# Editing a nanobody against a helix-turn-helix regulator

The target was a helix-turn-helix transcriptional regulator from Actinomycetes.

Target sequence: MIDGSCQTFVSDCQVRAAAELINHAWDPVVLSALRLGPTRRKELLMRIAGVSDKVLTQALQRLQARGLVVKVSSTDQASGRAGVVYQLSMLGESFANGPLAQLAQWAADNQDELVGPSATS

Starting nanobody, numbered sequentially along the chain: EVQLVESGGGLVQAGGSLRLSCVASGITVETAYLAWYRQPPGNERDWVATISPDFILYADSVKGRFTVSRDNAKNTLYLQMNSLEPEDTATYYCWDYQNRIWGQGTLVTVSS

In silico complex, binder last:
Amino acid sequence: MIDGSCQTFVSDCQVRAAAELINHAWDPVVLSALRLGPTRRKELLMRIAGVSDKVLTQALQRLQARGLVVKVSSTDQASGRAGVVYQLSMLGESFANGPLAQLAQWAADNQDELVGPSATS
Amino acid sequence: EVQLVESGGGLVQAGGSLRLSCVASGITVETAYLAWYRQPPGNERDWVATISPDFILYADSVKGRFTVSRDNAKNTLYLQMNSLEPEDTATYYCWDYQNRIWGQGTLVTVSS
Repeated sequence: MIDGSCQTFVSDCQVRAAAELINHAWDPVVLSALRLGPTRRKELLMRIAGVSDKVLTQALQRLQARGLVVKVSSTDQASGRAGVVYQLSMLGESFANGPLAQLAQWAADNQDELVGPSATS
Repeated sequence: EVQLVESGGGLVQAGGSLRLSCVASGITVETAYLAWYRQPPGNERDWVATISPDFILYADSVKGRFTVSRDNAKNTLYLQMNSLEPEDTATYYCWDYQNRIWGQGTLVTVSS
């Protein structure tokens, strides 16, 4: 049989499962951007500085597959036209507003120690 | 301080209608991102509808039966519920995305 560390340490397996939700660098950024409410794809692309169209598509697909993000039909209040927005699921809200927000806060609190050598001036 | 206070819940027969209110303070409903959620007895909270300055969204299960609106003068969000079904029985909550605030909820019971 296998080494058994994951089989015998449920908390270790749960840590790995949680970490895998943010394994791709843009996935937590997309989740964080959606904390502000449901968002059209074009607005999301503008809101996330530096993300390419292809990378955003891949992140949204992964996040939808994991049940953290859902696509919803929308009605534009000004024009009445139908469209599509992305929003956090209830699970996505729980993760984004809880542990992910805590990770972001920790990073902000420790920013100076995390900055590389080129940021000295 | 931001507060959201729901009201208008009650007992209604299937096929009936009910209008819920969410009175806001500490925010401006006209520019806010606000939502209705519901929690059926013994179940998780489910998303119902969202309104923002730009768009309105509905869950598939309520589309065509429920309408979200707001009265900016009263700083109030509304949920008009028509053609109610027993499956709509839940405590209904108003949610503010920016401030992460829930109201206390208002119970809707739909009898068959």

None of these binders was made or tested, so every structure and binding effect here is a computed prediction.

1. We begin with Y58→Q in the binder's CDR2, where the tyrosine only grazed target V72. The predicted verdict was a gain, and this mutant became the working design. The pose shifted, and Q58 lay against target T75, made a backbone-to-backbone hydrogen bond with it, and hydrogen-bonded to target Q77. Elsewhere, binder Y33 reached target L36, while binder Y37 left target M90. The slimmer side chain may have helped CDR2 settle against the target's strand, though the benefit could have come from the whole rearrangement.

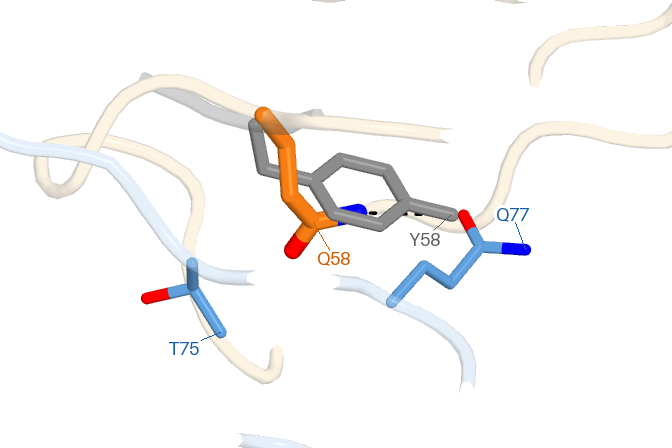
Y58→Q near target T75 and Q77, with the old binder laid onto the new pose, the old side chain gray, the new one orange and target residues blue. Throughout, dashed lines are the polar contacts of just the one model drawn; some don't hold up in repeat predictions, and the text doesn't count them.

2. Next came Y33→L in CDR1, where the ring rested on target L36. Following this edit, the binder was predicted to bind much less tightly, so tyrosine stayed. Leucine hardly reached L36, and binder F55 lost its contact with target E43. Those small changes do not readily explain so large a drop.

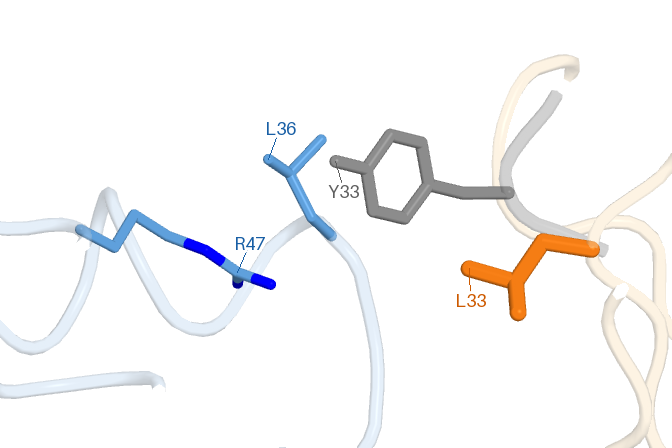
Y33→L with target L36 and R47.

3. Q58→M replaced the glutamine that hydrogen-bonded to target T75 and Q77. The thing to know about this edit is that it left the predicted interaction about the same, and we kept glutamine. Methionine preserved the backbone bond to T75 and leaned on Q77 without hydrogen-bonding to it, while binder D60 lost contacts with target S74 and T75. The glutamine's amide was apparently dispensable.

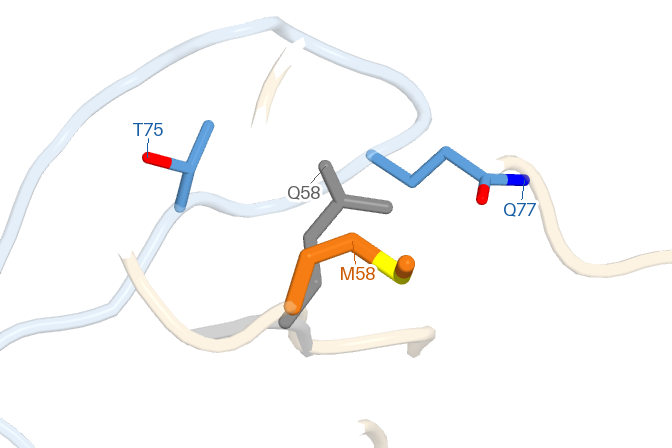
Q58→M with target T75 and Q77.

4. T50→Y/F55→R changed two CDR2 residues, the threonine lying against target P38 and the phenylalanine against target E43. With both edits, engagement was predicted to be enhanced, and this became the working design. Y50 covered target G37 and P38 and hydrogen-bonded to the backbone of L36. R55 formed a salt bridge with E43, despite sitting near the target's positive R40. Both make chemical sense, since rings stack well on glycine and proline and arginine complements glutamate, but this mutant could not apportion the credit.

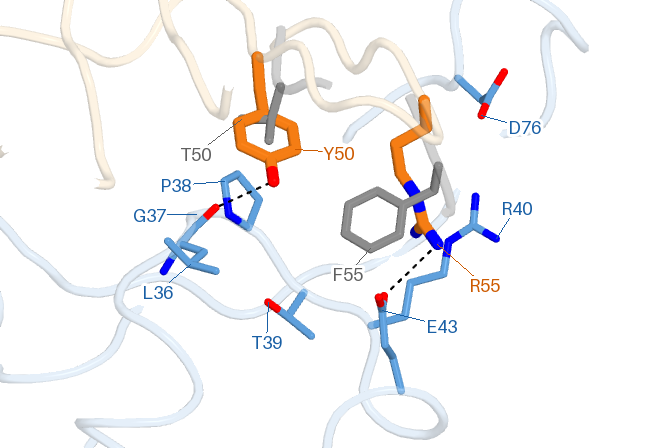
T50→Y/F55→R with target L36, G37, P38, R40 and E43.

5. I56→L altered a CDR2 residue that touched target Q77 and shared a backbone hydrogen bond with it. The computed verdict was neutral, so isoleucine remained. Leucine kept both interactions, as we might expect when a bond belongs to the main chain and the replacement is similar in size.

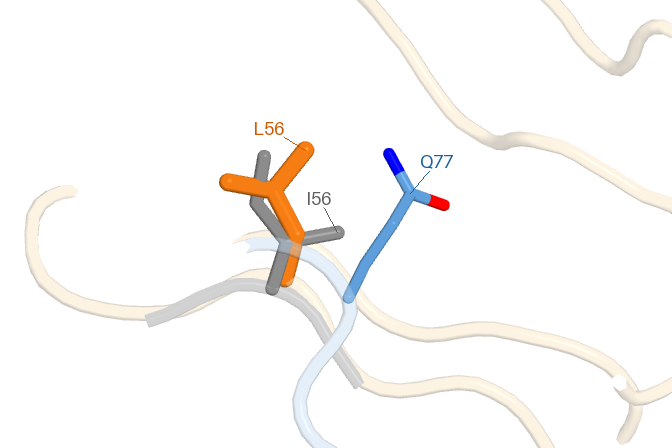
I56→L with target Q77.

6. Now consider L57→D/R100→F. The CDR2 leucine sat against target P38 and D76, while the CDR3 arginine made a salt bridge with target E93 and a hydrogen bond with target N97. Following these edits, the modelled binding was far weaker, and neither was kept. D57 found a salt bridge with target R40 but gave up the leucine's packing, and F100 merely rested on N97. One new charge pair probably could not repay the losses at two sites.

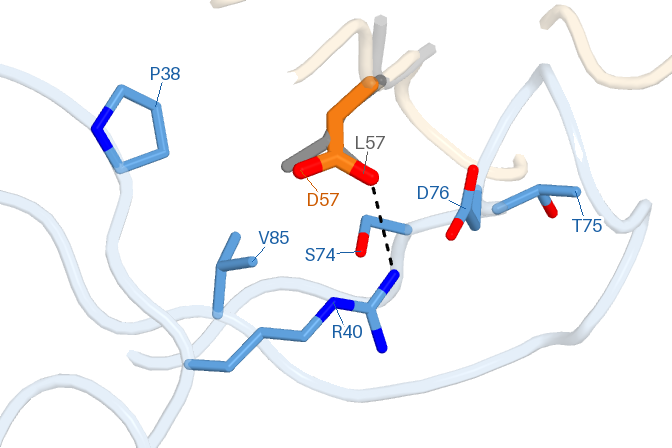
L57→D with target P38, R40, D76 and V85.

7. L57→S changed only that leucine, again starting from its contacts with target P38 and D76. This edit weakened the predicted interaction, and leucine stayed. Serine just brushed target T75, D76 and Q77 and no longer reached P38. Position 57 seems to need enough nonpolar bulk to fill that space.

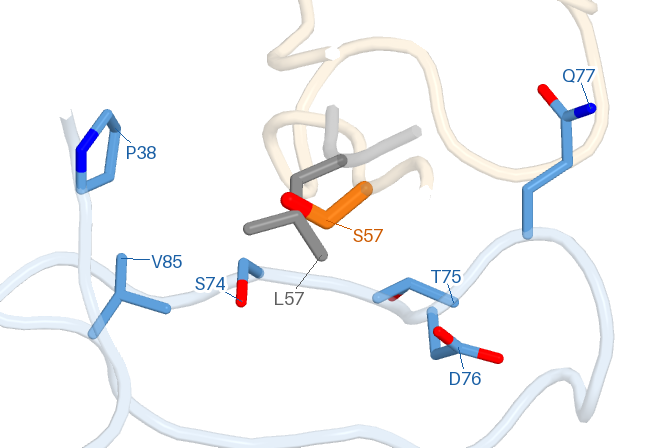
L57→S with target P38, T75, D76 and Q77.

8. I56→V/Y97→I paired the residue beside target Q77 with a CDR3 tyrosine that spread across target R35, L36 and G37. With these edits, predicted engagement was badly impaired, and we dropped both. V56 retained the isoleucine's contacts, but I97 reached only L36, and binder Y33 came away from L36. Suspicion falls on the lost ring, although the edits were not separated here.

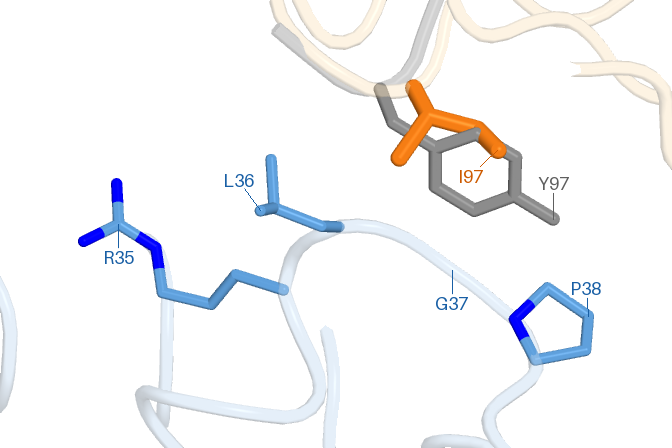
Y97→I with target R35, L36, G37 and P38.

9. Q58→Y/Y97→S restored the original tyrosine beside target T75 and Q77 and replaced the ring lying over target R35, L36 and G37. The predicted verdict was a heavy loss, leaving the working design unchanged. The model could not place this mutant reliably, so there were no new contacts to interpret. Disturbing two separate footholds may have been too much.

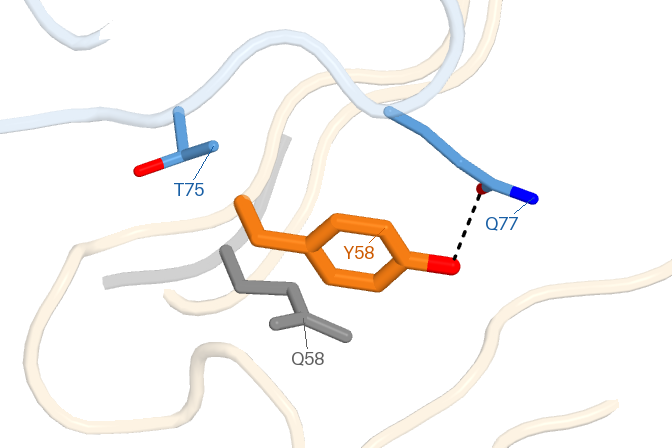
Q58→Y with target T75 and Q77.

10. In Y50→L/R100→V, the tyrosine had covered target G37 and P38 and bonded to the L36 backbone, and the arginine had engaged target E93 and N97. Following this pair, the binder was expected to bind less tightly, and it was set aside. L50 barely met L36 and P38, while V100 kept only packing against N97. Neither aliphatic side chain can hydrogen-bond, so either edit could have contributed.

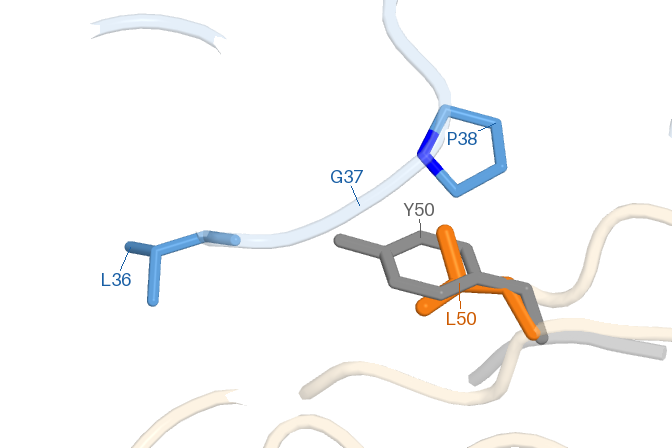
Y50→L with target L36, G37 and P38.

11. Y50→H/Y97→E replaced both tyrosines lying along the target stretch from R35 to P38. What matters about this pair is that it greatly weakened the predicted interaction, so both tyrosines stayed. H50 still covered G37 and P38 but lacked the backbone bond to L36, and E97 touched only L36. A carboxylate is probably a poor substitute for a ring on this largely nonpolar patch.

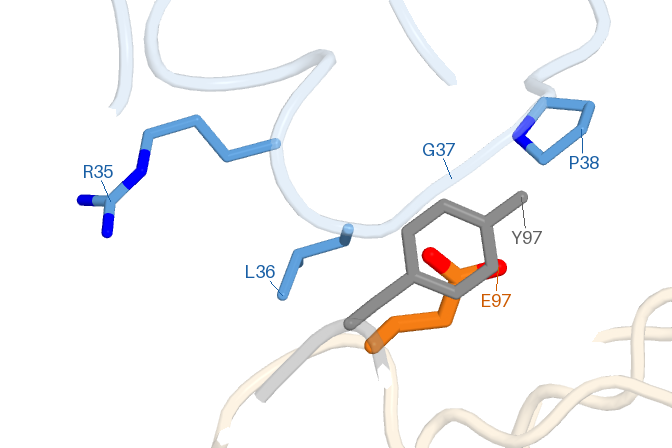
Y97→E with target R35, L36, G37 and P38.

12. Y33→H/Y50→D changed the ring resting on target L36 and the ring covering target G37 and P38. If the binder took on these edits, the prediction went, its engagement would be severely impaired, so we kept neither. H33 gained a hydrogen bond to the L36 backbone, but D50 lost its own and scarcely touched P38. Uncovering the loop is a plausible cause, though the histidine may have shared the blame.

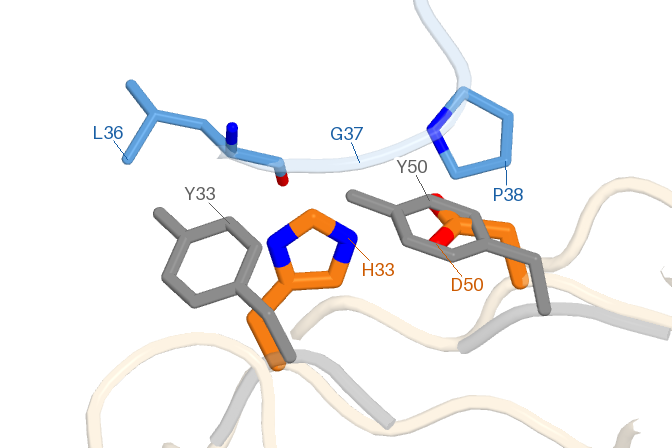
Y33→H/Y50→D with target L36, G37 and P38.

13. W95→H took us to a CDR3 tryptophan that only skimmed target E93. The computed verdict was a gain, and this mutant became the working design. Histidine both packed against E93 and hydrogen-bonded to it. Binder Q98 also reached target L36, while binder R100 gave up its salt bridge with E93. The smaller polar ring probably presented a better-placed donor to the carboxylate.

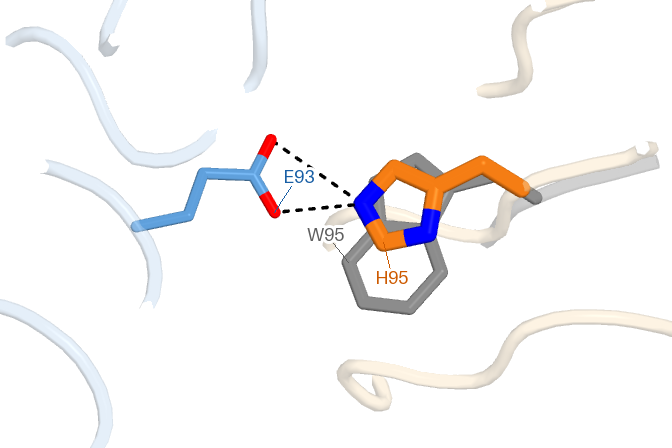
W95→H with target E93.

14. Y50→T/Q58→Y restored two starting residues, removing the ring over target G37 and P38 and the glutamine beside target T75 and Q77. Following these reversions, predicted binding was much looser, and the working design stood. T50 hardly touched P38, and the binder's framework lost contacts with target M90, Q87 and Q77. Y58, however, reproduced the glutamine's contacts. That points tentatively to position 50, and shows that those bonds at 58 were not unique to glutamine.

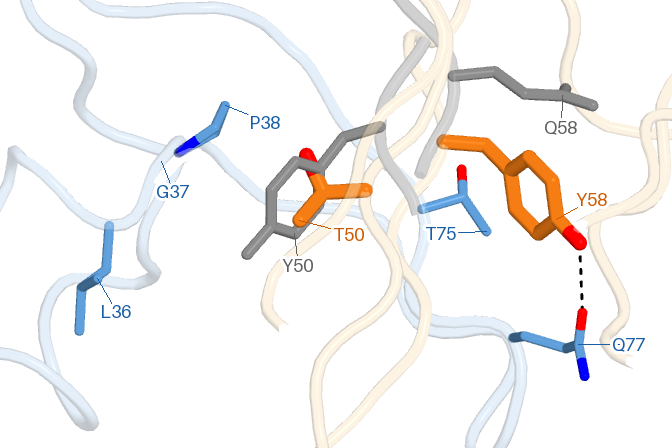
Y50→T/Q58→Y with target L36, G37, P38, T75 and Q77.

15. Q58→L/H95→N changed the residues hydrogen-bonded to target Q77 and E93, respectively. The point about this pair is that it sharply weakened the modelled interaction, and it was not carried forward. L58 kept the backbone bond to target T75 but lost the bond to Q77, and N95 made no lasting contact. Since methionine had been tolerated at 58 with much the same contacts, the shorter side chain at 95 is the likelier culprit, though it was not isolated.

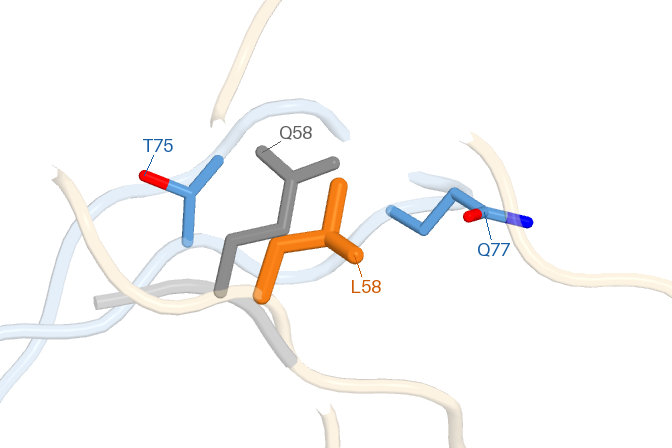
Q58→L with target T75 and Q77.

16. Y50→H, now alone, replaced the tyrosine that covered target G37 and P38 and bonded to the L36 backbone. With this edit, engagement was expected to be impaired, so tyrosine remained. Histidine kept all those interactions, so the local contacts do not explain the result. Farther away, binder H95 lost its bond to target E93, and binder R45 and W47 left target M90 and Q87. Perhaps the smaller ring seated the whole nanobody a little differently.

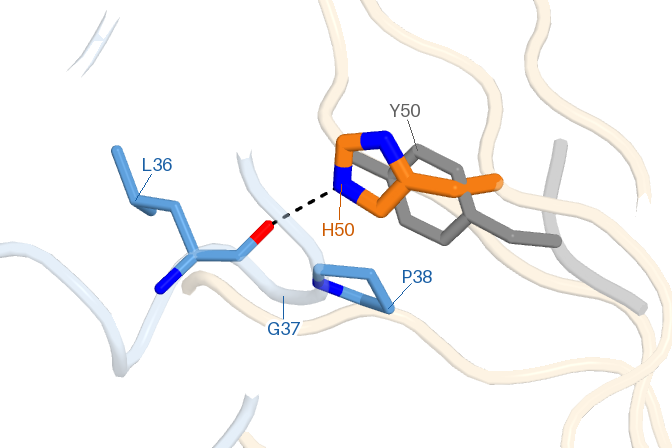
Y50→H with target L36, G37 and P38.

17. Y97→A removed the CDR3 ring then lying across target L36, G37 and P38. The predicted verdict was a large loss, and we kept tyrosine. Alanine touched only L36, and the binder again lost its bond from H95 to target E93 and its framework contacts with target M90 and Q87. This single edit suggests that broad coverage of the loop also steadied the surrounding interface, consistent with the paired mutants carrying isoleucine, serine or glutamate here.

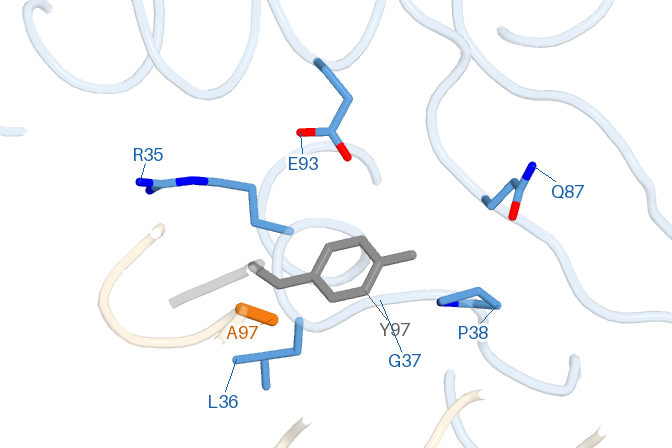
Y97→A with target L36, G37, P38, Q87 and E93.

18. Y33→D returned to the CDR1 ring on target L36. Following this edit, the binder was predicted to bind about as tightly as the working design, which we retained. Aspartate only grazed L36, and binder Y50 lost its bond to the L36 backbone. Leucine had made similarly little contact in an earlier design and fared far worse, so packing on L36 cannot explain both outcomes.

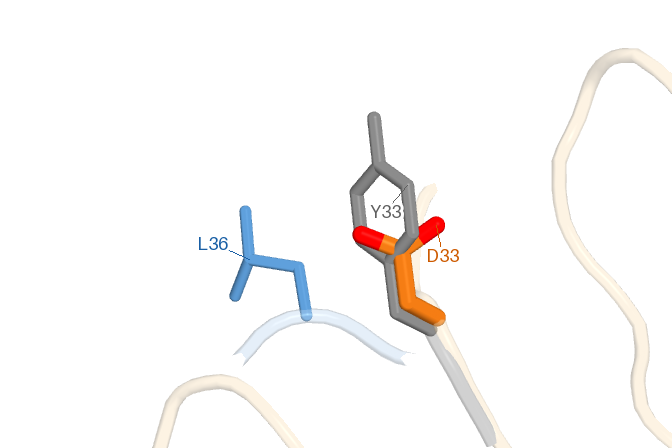
Y33→D with target L36.

The best design overall was therefore mutant 13, carrying T50→Y/F55→R/Y58→Q/W95→H. It was predicted to bind far better than the starting nanobody, with a confidently modelled interface.

Final sequence: EVQLVESGGGLVQAGGSLRLSCVASGITVETAYLAWYRQPPGNERDWVAYISPDRILQADSVKGRFTVSRDNAKNTLYLQMNSLEPEDTATYYCHDYQNRIWGQGTLVTVSS

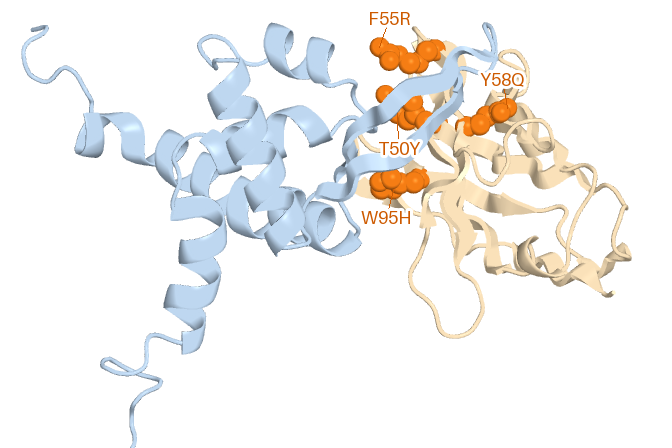
The whole final complex, with the target pale blue, the binder pale orange and side chains that differ from the start as orange spheres.

So what does this target want? Above all, the predictions favor large aromatic side chains over its L36–G37–P38 loop, supplied by binder Y50 and Y97. Along target S73 to Q77, they favor backbone hydrogen bonds from binder positions 56, 58 and 60. Isoleucine or leucine served at 56, and glutamine or methionine at 58, while 57 preferred leucine's bulk. At target E93, they favor a hydrogen-bonding ring, histidine at binder position 95.

Binder R55 opposite target E43 and binder R100 against target N97 are reasonable to keep, though neither was changed alone. In the framework, W47 lay against target P38, V72, S74 and Q87, and R45 and W102 against target M90, but these were never varied.

The predictions argue against shrinking either tyrosine over the loop, or putting a small polar residue at binder position 57. Position 33 followed no simple rule: aspartate was tolerated, but leucine is best avoided.